User: What surface does this 92-residue minibinder cover on its target, a gene transfer agent protein from Hyphomicrobiales?

Target, possibly a single domain: MDPIHELRAAVITRLKADEGVKSFVVSRVYDRPPGGTLTPPYITMGPADAITDDADCIDGLEVTMQIDCWSWGSNEAYGSAEVSKLSGAVRAALHEAEIALPTNALAILRHRITRYQRESDGVTNRAIVSITAFVEVN

Starting binder: SEPREEFRRKLKRIADEVIREVIESARRGEELDFDKYFRKFFKKYKRLKRRMAREYGLDSEEDKKFVFEVFRKLLRILYRVIEALERELRRQ

Structure prediction before any mutation:
Amino acid sequence: MDPIHELRAAVITRLKADEGVKSFVVSRVYDRPPGGTLTPPYITMGPADAITDDADCIDGLEVTMQIDCWSWGSNEAYGSAEVSKLSGAVRAALHEAEIALPTNALAILRHRITRYQRESDGVTNRAIVSITAFVEVN
Amino acid sequence: SEPREEFRRKLKRIADEVIREVIESARRGEELDFDKYFRKFFKKYKRLKRRMAREYGLDSEEDKKFVFEVFRKLLRILYRVIEALERELRRQ
């Protein structure tokens, strides 16, 4: 089974189940956002990369995965407070999380960096959460 | 089982060697790179796992789960050591 696919699905499941994350997004964690009008705040899965550790050790993959948090509106969503709190909940749910994968094995999952930006529309707040996973491929 | 405990002992010695390398690197004031030490430790774990499977038959599904959990627990210790040393280096 493809390790990136397994990890992405497991991350989505983990985020949907986390009480801290649910308090902001309910179940709005998407691999691909649905069409039409979206209700903030929500999470989308971003790009993922996998790098083989070296030529002698094809059984191990370093997977880097981006997770986007989106927020706009009034009160805490007017500025960066809501998106900062949401991305913090995402980090807390995932950093060092013990997650079972269907066929592969997650060795360690780490938060690497979160970057905050306001989108070009001047109103949408985005937190870009980067995580790294080391996966033993079976 | 006896092969499982032998695996644990051998992997612990490997983890201790990697941790000593981390400590020596920190004493030289070098920036610590978890990814580097992870790759070194993972490679040694895979070699040991393969050898124990071949030589002692340590390769049932339950054996594989056991050896992975030993690896994962030791890896967490390595990670925490690196974090602690990075924090100490920042104070200097």

Reply: It covers a set of strands bearing the target's hydrophobic A107, I108 and F134 beside R110, bordered by acidic residues such as D59, E62, E96, E98 and E136. The binder lays its second and third helices across them. Every structure and effect described here is predicted, and none comes from a measurement.

User: Call the best binder so far the working design. Is it true that Y45H would leave its binding unaffected?

Reply: No, predicted binding drops. Y45, on helix 2, lies against target E136 and hydrogen-bonds to it, whereas the shorter histidine hardly reaches it. A new salt bridge from binder R50 to target D59 apparently cannot compensate, and the tyrosine stays.

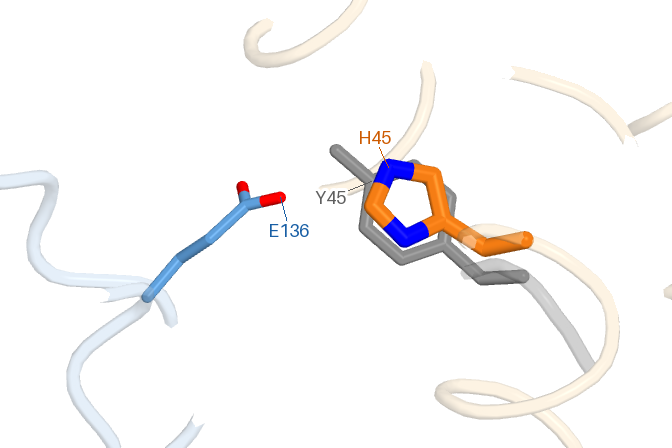
Y45H beside target E136, with the old side chain gray, the new one orange and target residues blue. The close-ups each come from a single predicted structure, whose polar contacts are dashed; a bond that most other predictions lack is treated as absent in the text.

User: Would the F38M/F68K variant bind less well than the working design?

Reply: Yes, far less well in the prediction. On helix 2, M38 keeps the contact with target F134. On helix 3, F68 rests against target A105, A107 and E136, but K68 only grazes A105, and binder R72 loses its salt bridge to target E98. A charge on this largely nonpolar patch is a plausible cause, though the design does not separate the edits. Neither is kept.

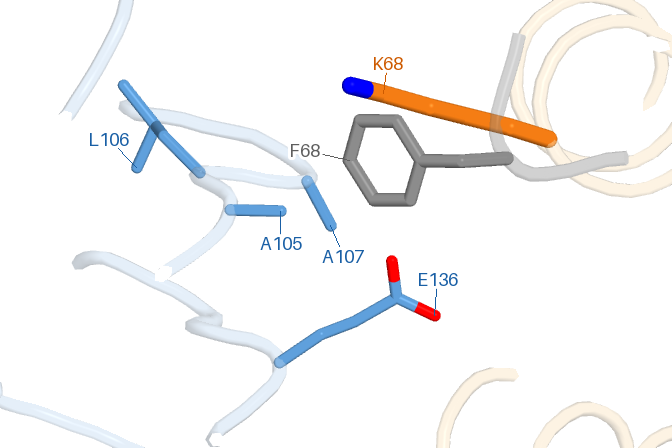
F68K with target A105, L106, A107 and E136.

User: If the working design acquires K46F, which way does binding move?

Reply: Upward, by prediction, so K46F is carried forward. The helix 2 lysine forms a salt bridge with target D59, while phenylalanine spreads over target C57, D59, G60 and E136. The gain could come from that wider contact or from removing the lysine, whose salt bridge seems dispensable.

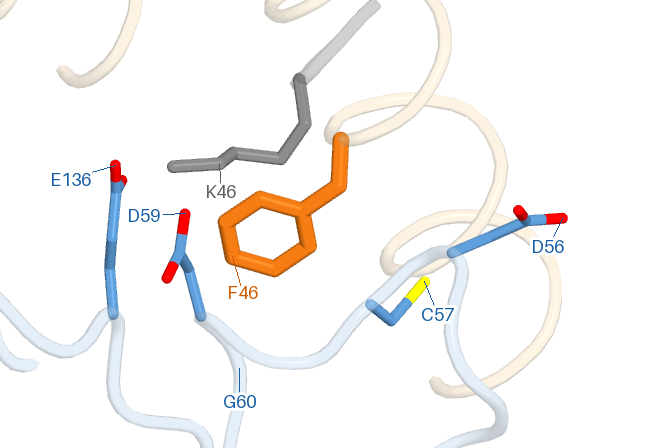
K46F with target D56, C57, D59, G60 and E136.

User: Does K43N leave binding unaffected?

Reply: Yes, predicted binding is essentially unchanged. K43, on helix 2, pairs with target D54 and touches C57, while asparagine lies against both and D53. Binder R47 takes over the salt bridge to target D54, which may offset the lost charge. K43 stays.

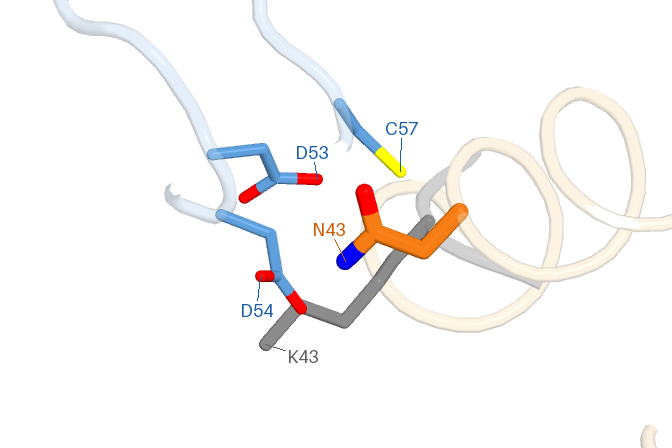
K43N with target D53, D54 and C57.

User: Would R39N/K43Y bind less well?

Reply: Yes, it is expected to bind less well and is set aside. R39, on helix 2, forms a salt bridge with target E62 and leans on F134, whereas asparagine only brushes target D53 and F134. Y43 trades target D54 and C57 for I58. Losing positive charges beside an acidic surface may be the cost, but neither edit can be blamed alone.

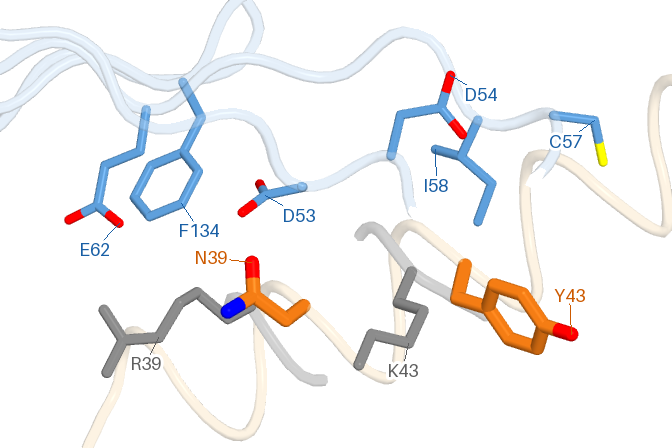
R39N/K43Y with target D53, D54, C57, I58, E62 and F134.

User: Suppose the working design takes on F38L. Where does binding go?

Reply: Predicted binding rises, and F38L joins K46F. Phenylalanine touches target I108 and F134, while leucine keeps only F134. A smaller hydrophobic side chain may settle more easily against the strands, but the contacts alone do not explain the gain.

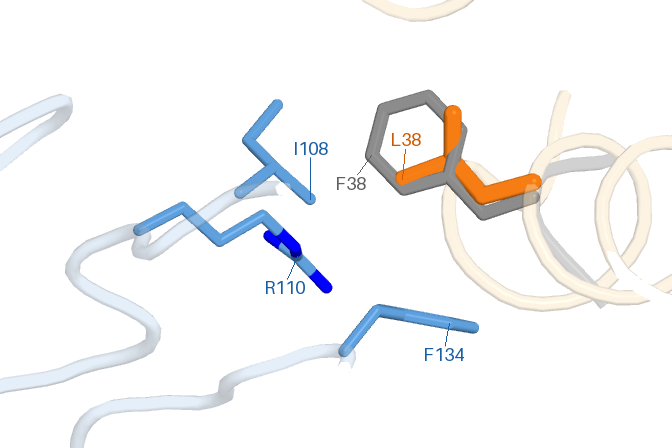
F38L with target I108, R110 and F134.

User: Is it true that F46S would make no difference?

Reply: Yes, essentially none is predicted, and F46 stays. Serine gives up the ring's packing and only skims target C57 and D59, while binder K49 gains a salt bridge to target D59 and binder F42 reaches target E136. These neighbours may compensate, or the earlier gain may owe more to removing lysine than to adding a ring.

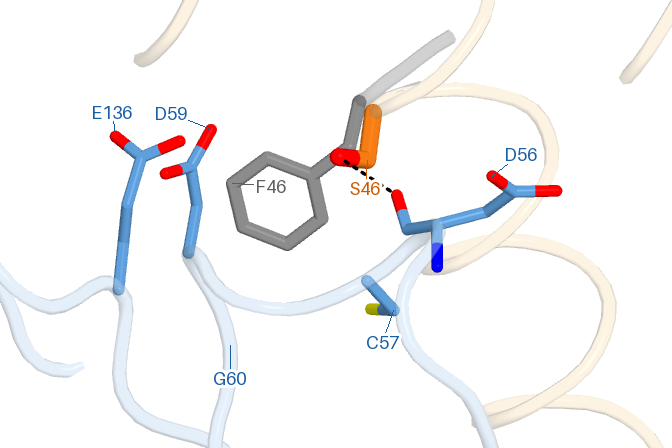
F46S with target D56, C57, D59, G60 and E136.

User: Would the R39H/Y79W variant be a weaker binder than the working design?

Reply: Yes, it is predicted to be weaker, so neither edit is kept. H39 hydrogen-bonds to target E62 but lacks arginine's salt bridges to target D53 and E62. On helix 3, Y79 touches target E96 and I108, and tryptophan adds H95 and R110. The lost charge, the added bulk or both could be responsible.

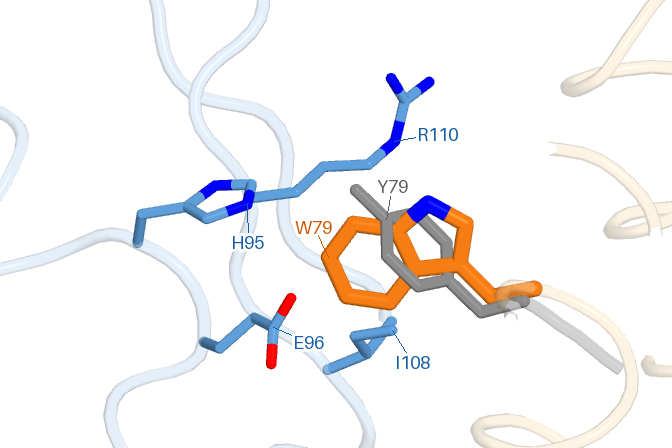
Y79W with target H95, E96, I108 and R110.

User: In which direction would L38M move binding?

Reply: Probably nowhere, as the prediction stays flat. Methionine rests on target F134 just as leucine does, suggesting that either nonaromatic hydrophobic chain suits this spot. The working design retains L38.

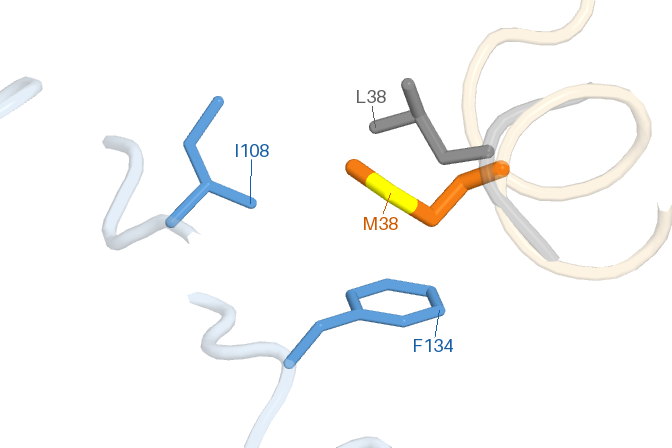
L38M with target I108 and F134.

User: Is binding indifferent to Y79F?

Reply: Yes, computed binding is about the same. Phenylalanine keeps the contacts with target E96 and I108 and also meets H95 and R110. The tyrosine hydroxyl therefore seems to add little, and the edit is not adopted.

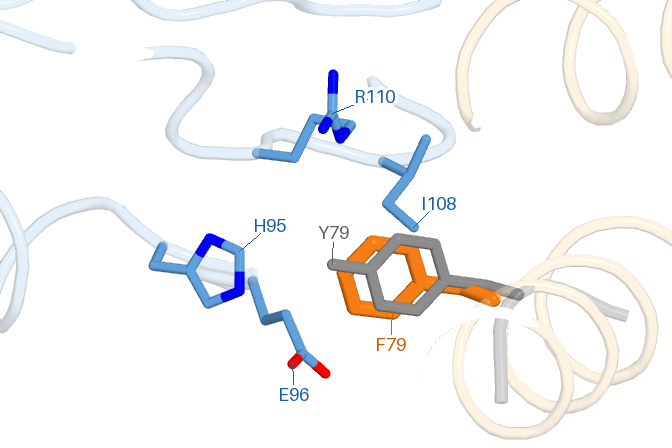
Y79F with target H95, E96, I108 and R110.

User: Would an F34A design bind less well?

Reply: No, it is predicted to bind better, and F34A is carried forward. F34, on helix 2, lies against target R110. Alanine scarcely reaches that arginine, which binder L38 now contacts. Removing the ring may let this part of the helix sit more comfortably.

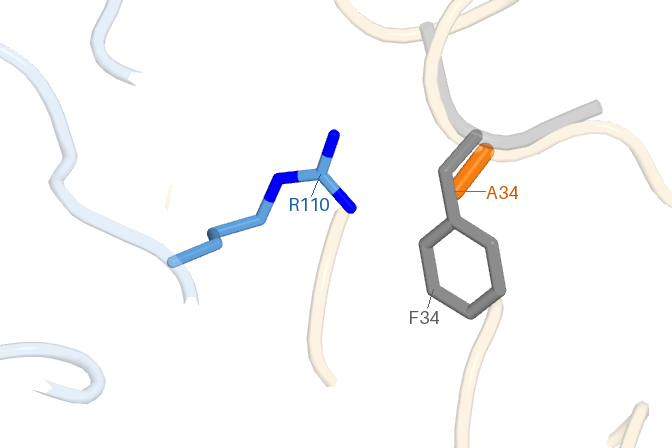
F34A with target R110.

User: If R72K is added, which way does binding go?

Reply: It is expected to stay level. At this helix 3 position, both side chains form a salt bridge with target E98 and touch A107, so either long, positive residue appears adequate. R72 stays.

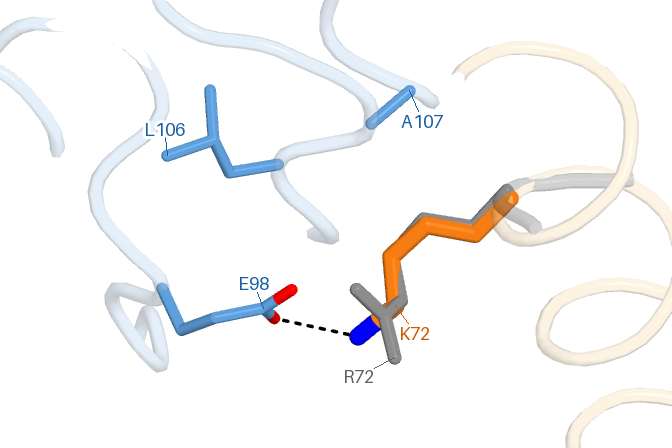
R72K with target E98, L106 and A107.

User: Is it true that F68I would leave binding unaffected?

Reply: No, predicted binding falls sharply, and F68 is retained. The variant cannot be placed reliably on the target, so its contacts are unknown. Phenylalanine covers target A105, A107 and E136, and since isoleucine is also hydrophobic, the ring's reach or flat shape probably matters. That also fits the F38M/F68K result.

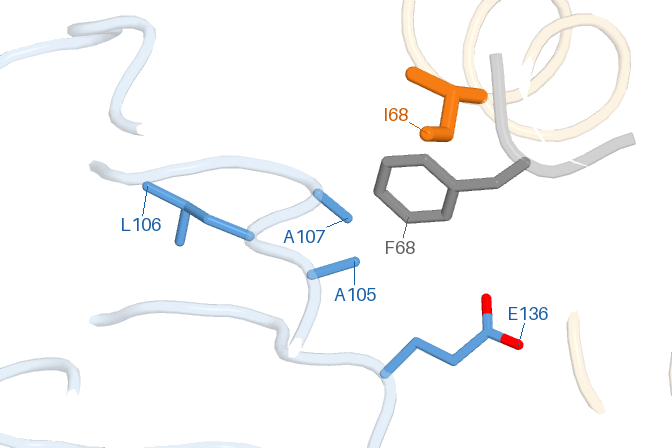
F68I, laid onto the earlier design's pose, with target A105, L106, A107 and E136.

User: Would K43Q weaken binding?

Reply: No, it is modelled to bind about as well. In the working design, K43 now forms a salt bridge with target D53, and glutamine substitutes a hydrogen bond. A neutral polar contact seems sufficient here, but the edit is not kept.

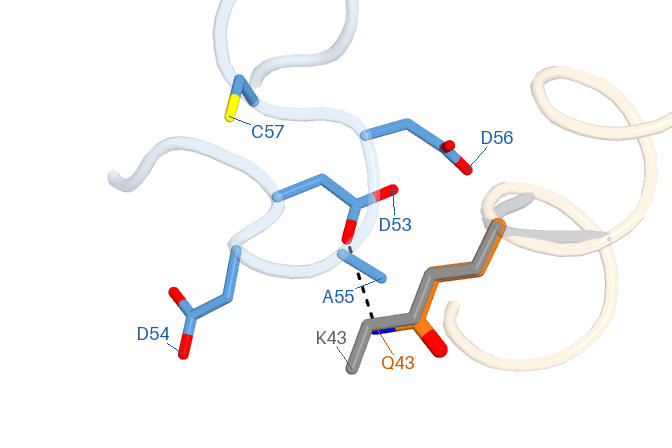
K43Q with target D53, D54, A55, D56 and C57.

User: And where would the pair K12E/K43Q take binding?

Reply: Probably nowhere, according to the prediction. Position 12, on helix 1, has no lasting contact with the target with either charge, and Q43 still rests against target D53 without the salt bridge. The working design is unchanged.

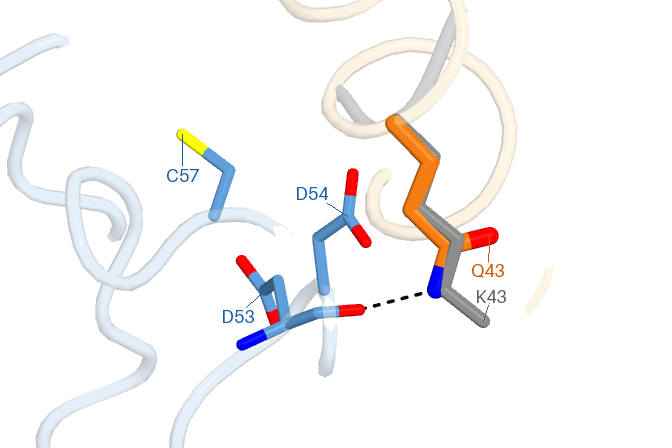
K43Q with target D53, D54 and C57.

User: Does binding stay the same with R39Y?

Reply: No, it is predicted to drop, so R39 remains. Tyrosine preserves the contact with target F134 but loses the salt bridge to target E62. This single edit suggests that the charge pair matters, in line with the designs containing R39N and R39H.

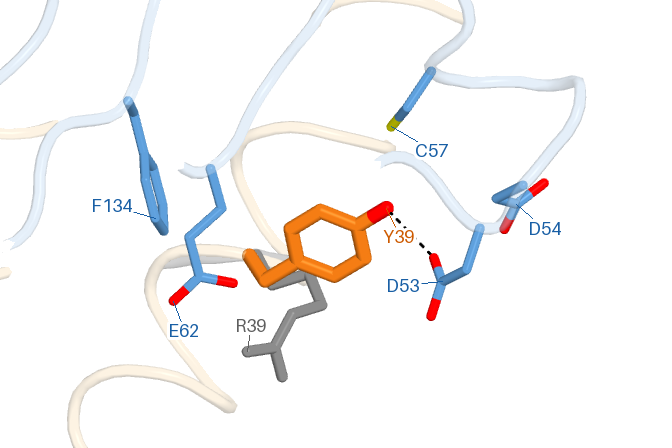
R39Y with target D53, D54, C57, E62 and F134.

User: Would L74S/Y79L bind less well than the working design?

Reply: No, it binds better in the prediction, and both helix 3 edits are kept. Neither residue at position 74 makes a steady contact with the target. L79 still lies against target E96, I108 and R110, though without tyrosine's hydrogen bond to H95, and binder D35 gains a hydrogen bond to target T132. The smaller leucine may allow a better fit, but an indirect effect of S74 cannot be excluded.

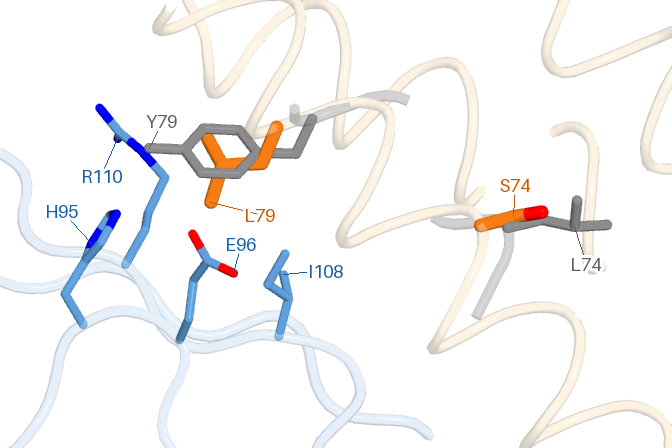
L74S/Y79L with target H95, E96, I108 and R110.

User: Were the working design to acquire L38W, which way would binding move?

Reply: Steeply downward, by prediction, so L38 stays. Tryptophan touches target R110 as well as F134, but binder D35 loses its packing and hydrogen bond with target T132. The large ring may prop this part of the helix away from the strands, consistent with leucine outperforming phenylalanine here.

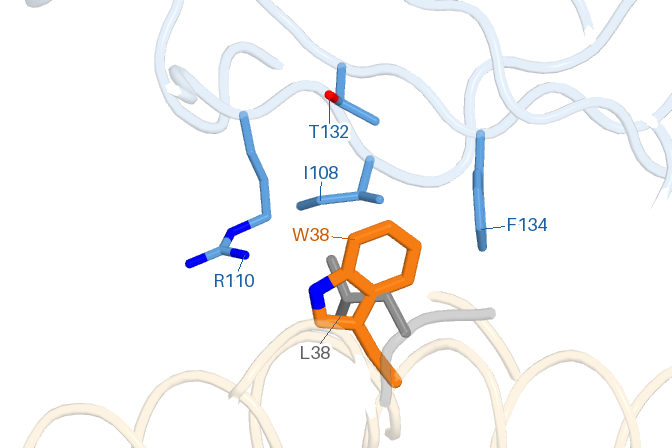
L38W with target I108, R110, T132 and F134.

User: Which design is best overall?

Reply: The one carrying F34A/F38L/K46F/L74S/Y79L. It is predicted to bind far better than the starting binder, and its interface is modelled with confidence.

Its sequence: SEPREEFRRKLKRIADEVIREVIESARRGEELDADKYLRKFFKKYFRLKRRMAREYGLDSEEDKKFVFEVFRKSLRILLRVIEALERELRRQ

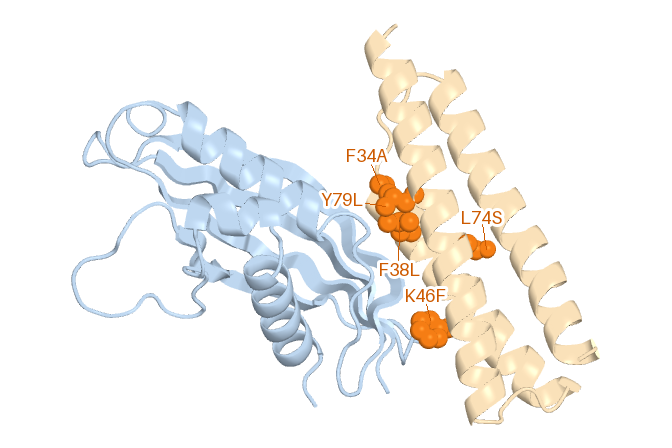
The whole final complex, with the target pale blue, the binder pale orange and side chains that differ from the start as orange spheres.

User: What does this target want from a binder?

Reply: The predictions favor a hydrophobic centre with carefully sized side chains. Binder F68 belongs over target A105 and A107, with leucine or methionine at binder position 38 against target F134, and a small alanine at binder position 34 near target R110. Binder position 79 accepts tyrosine or phenylalanine against target I108, and leucine is favored there in combination with L74S. Binder F42 and L75 also cover the centre, though no edit tests them.

Around it, the predictions favor partners for the target's acidic residues: binder R39 for target E62, binder Y45 for target E136, and arginine or lysine at binder position 72 for target E98. Positive charge is not needed everywhere, since binder position 43 tolerates asparagine or glutamine, and position 46 fares better with phenylalanine than lysine, with serine about matching phenylalanine.

They argue against replacing the binder's F68 ring, crowding position 38 with tryptophan, removing the charge of R39 or shortening Y45 to histidine.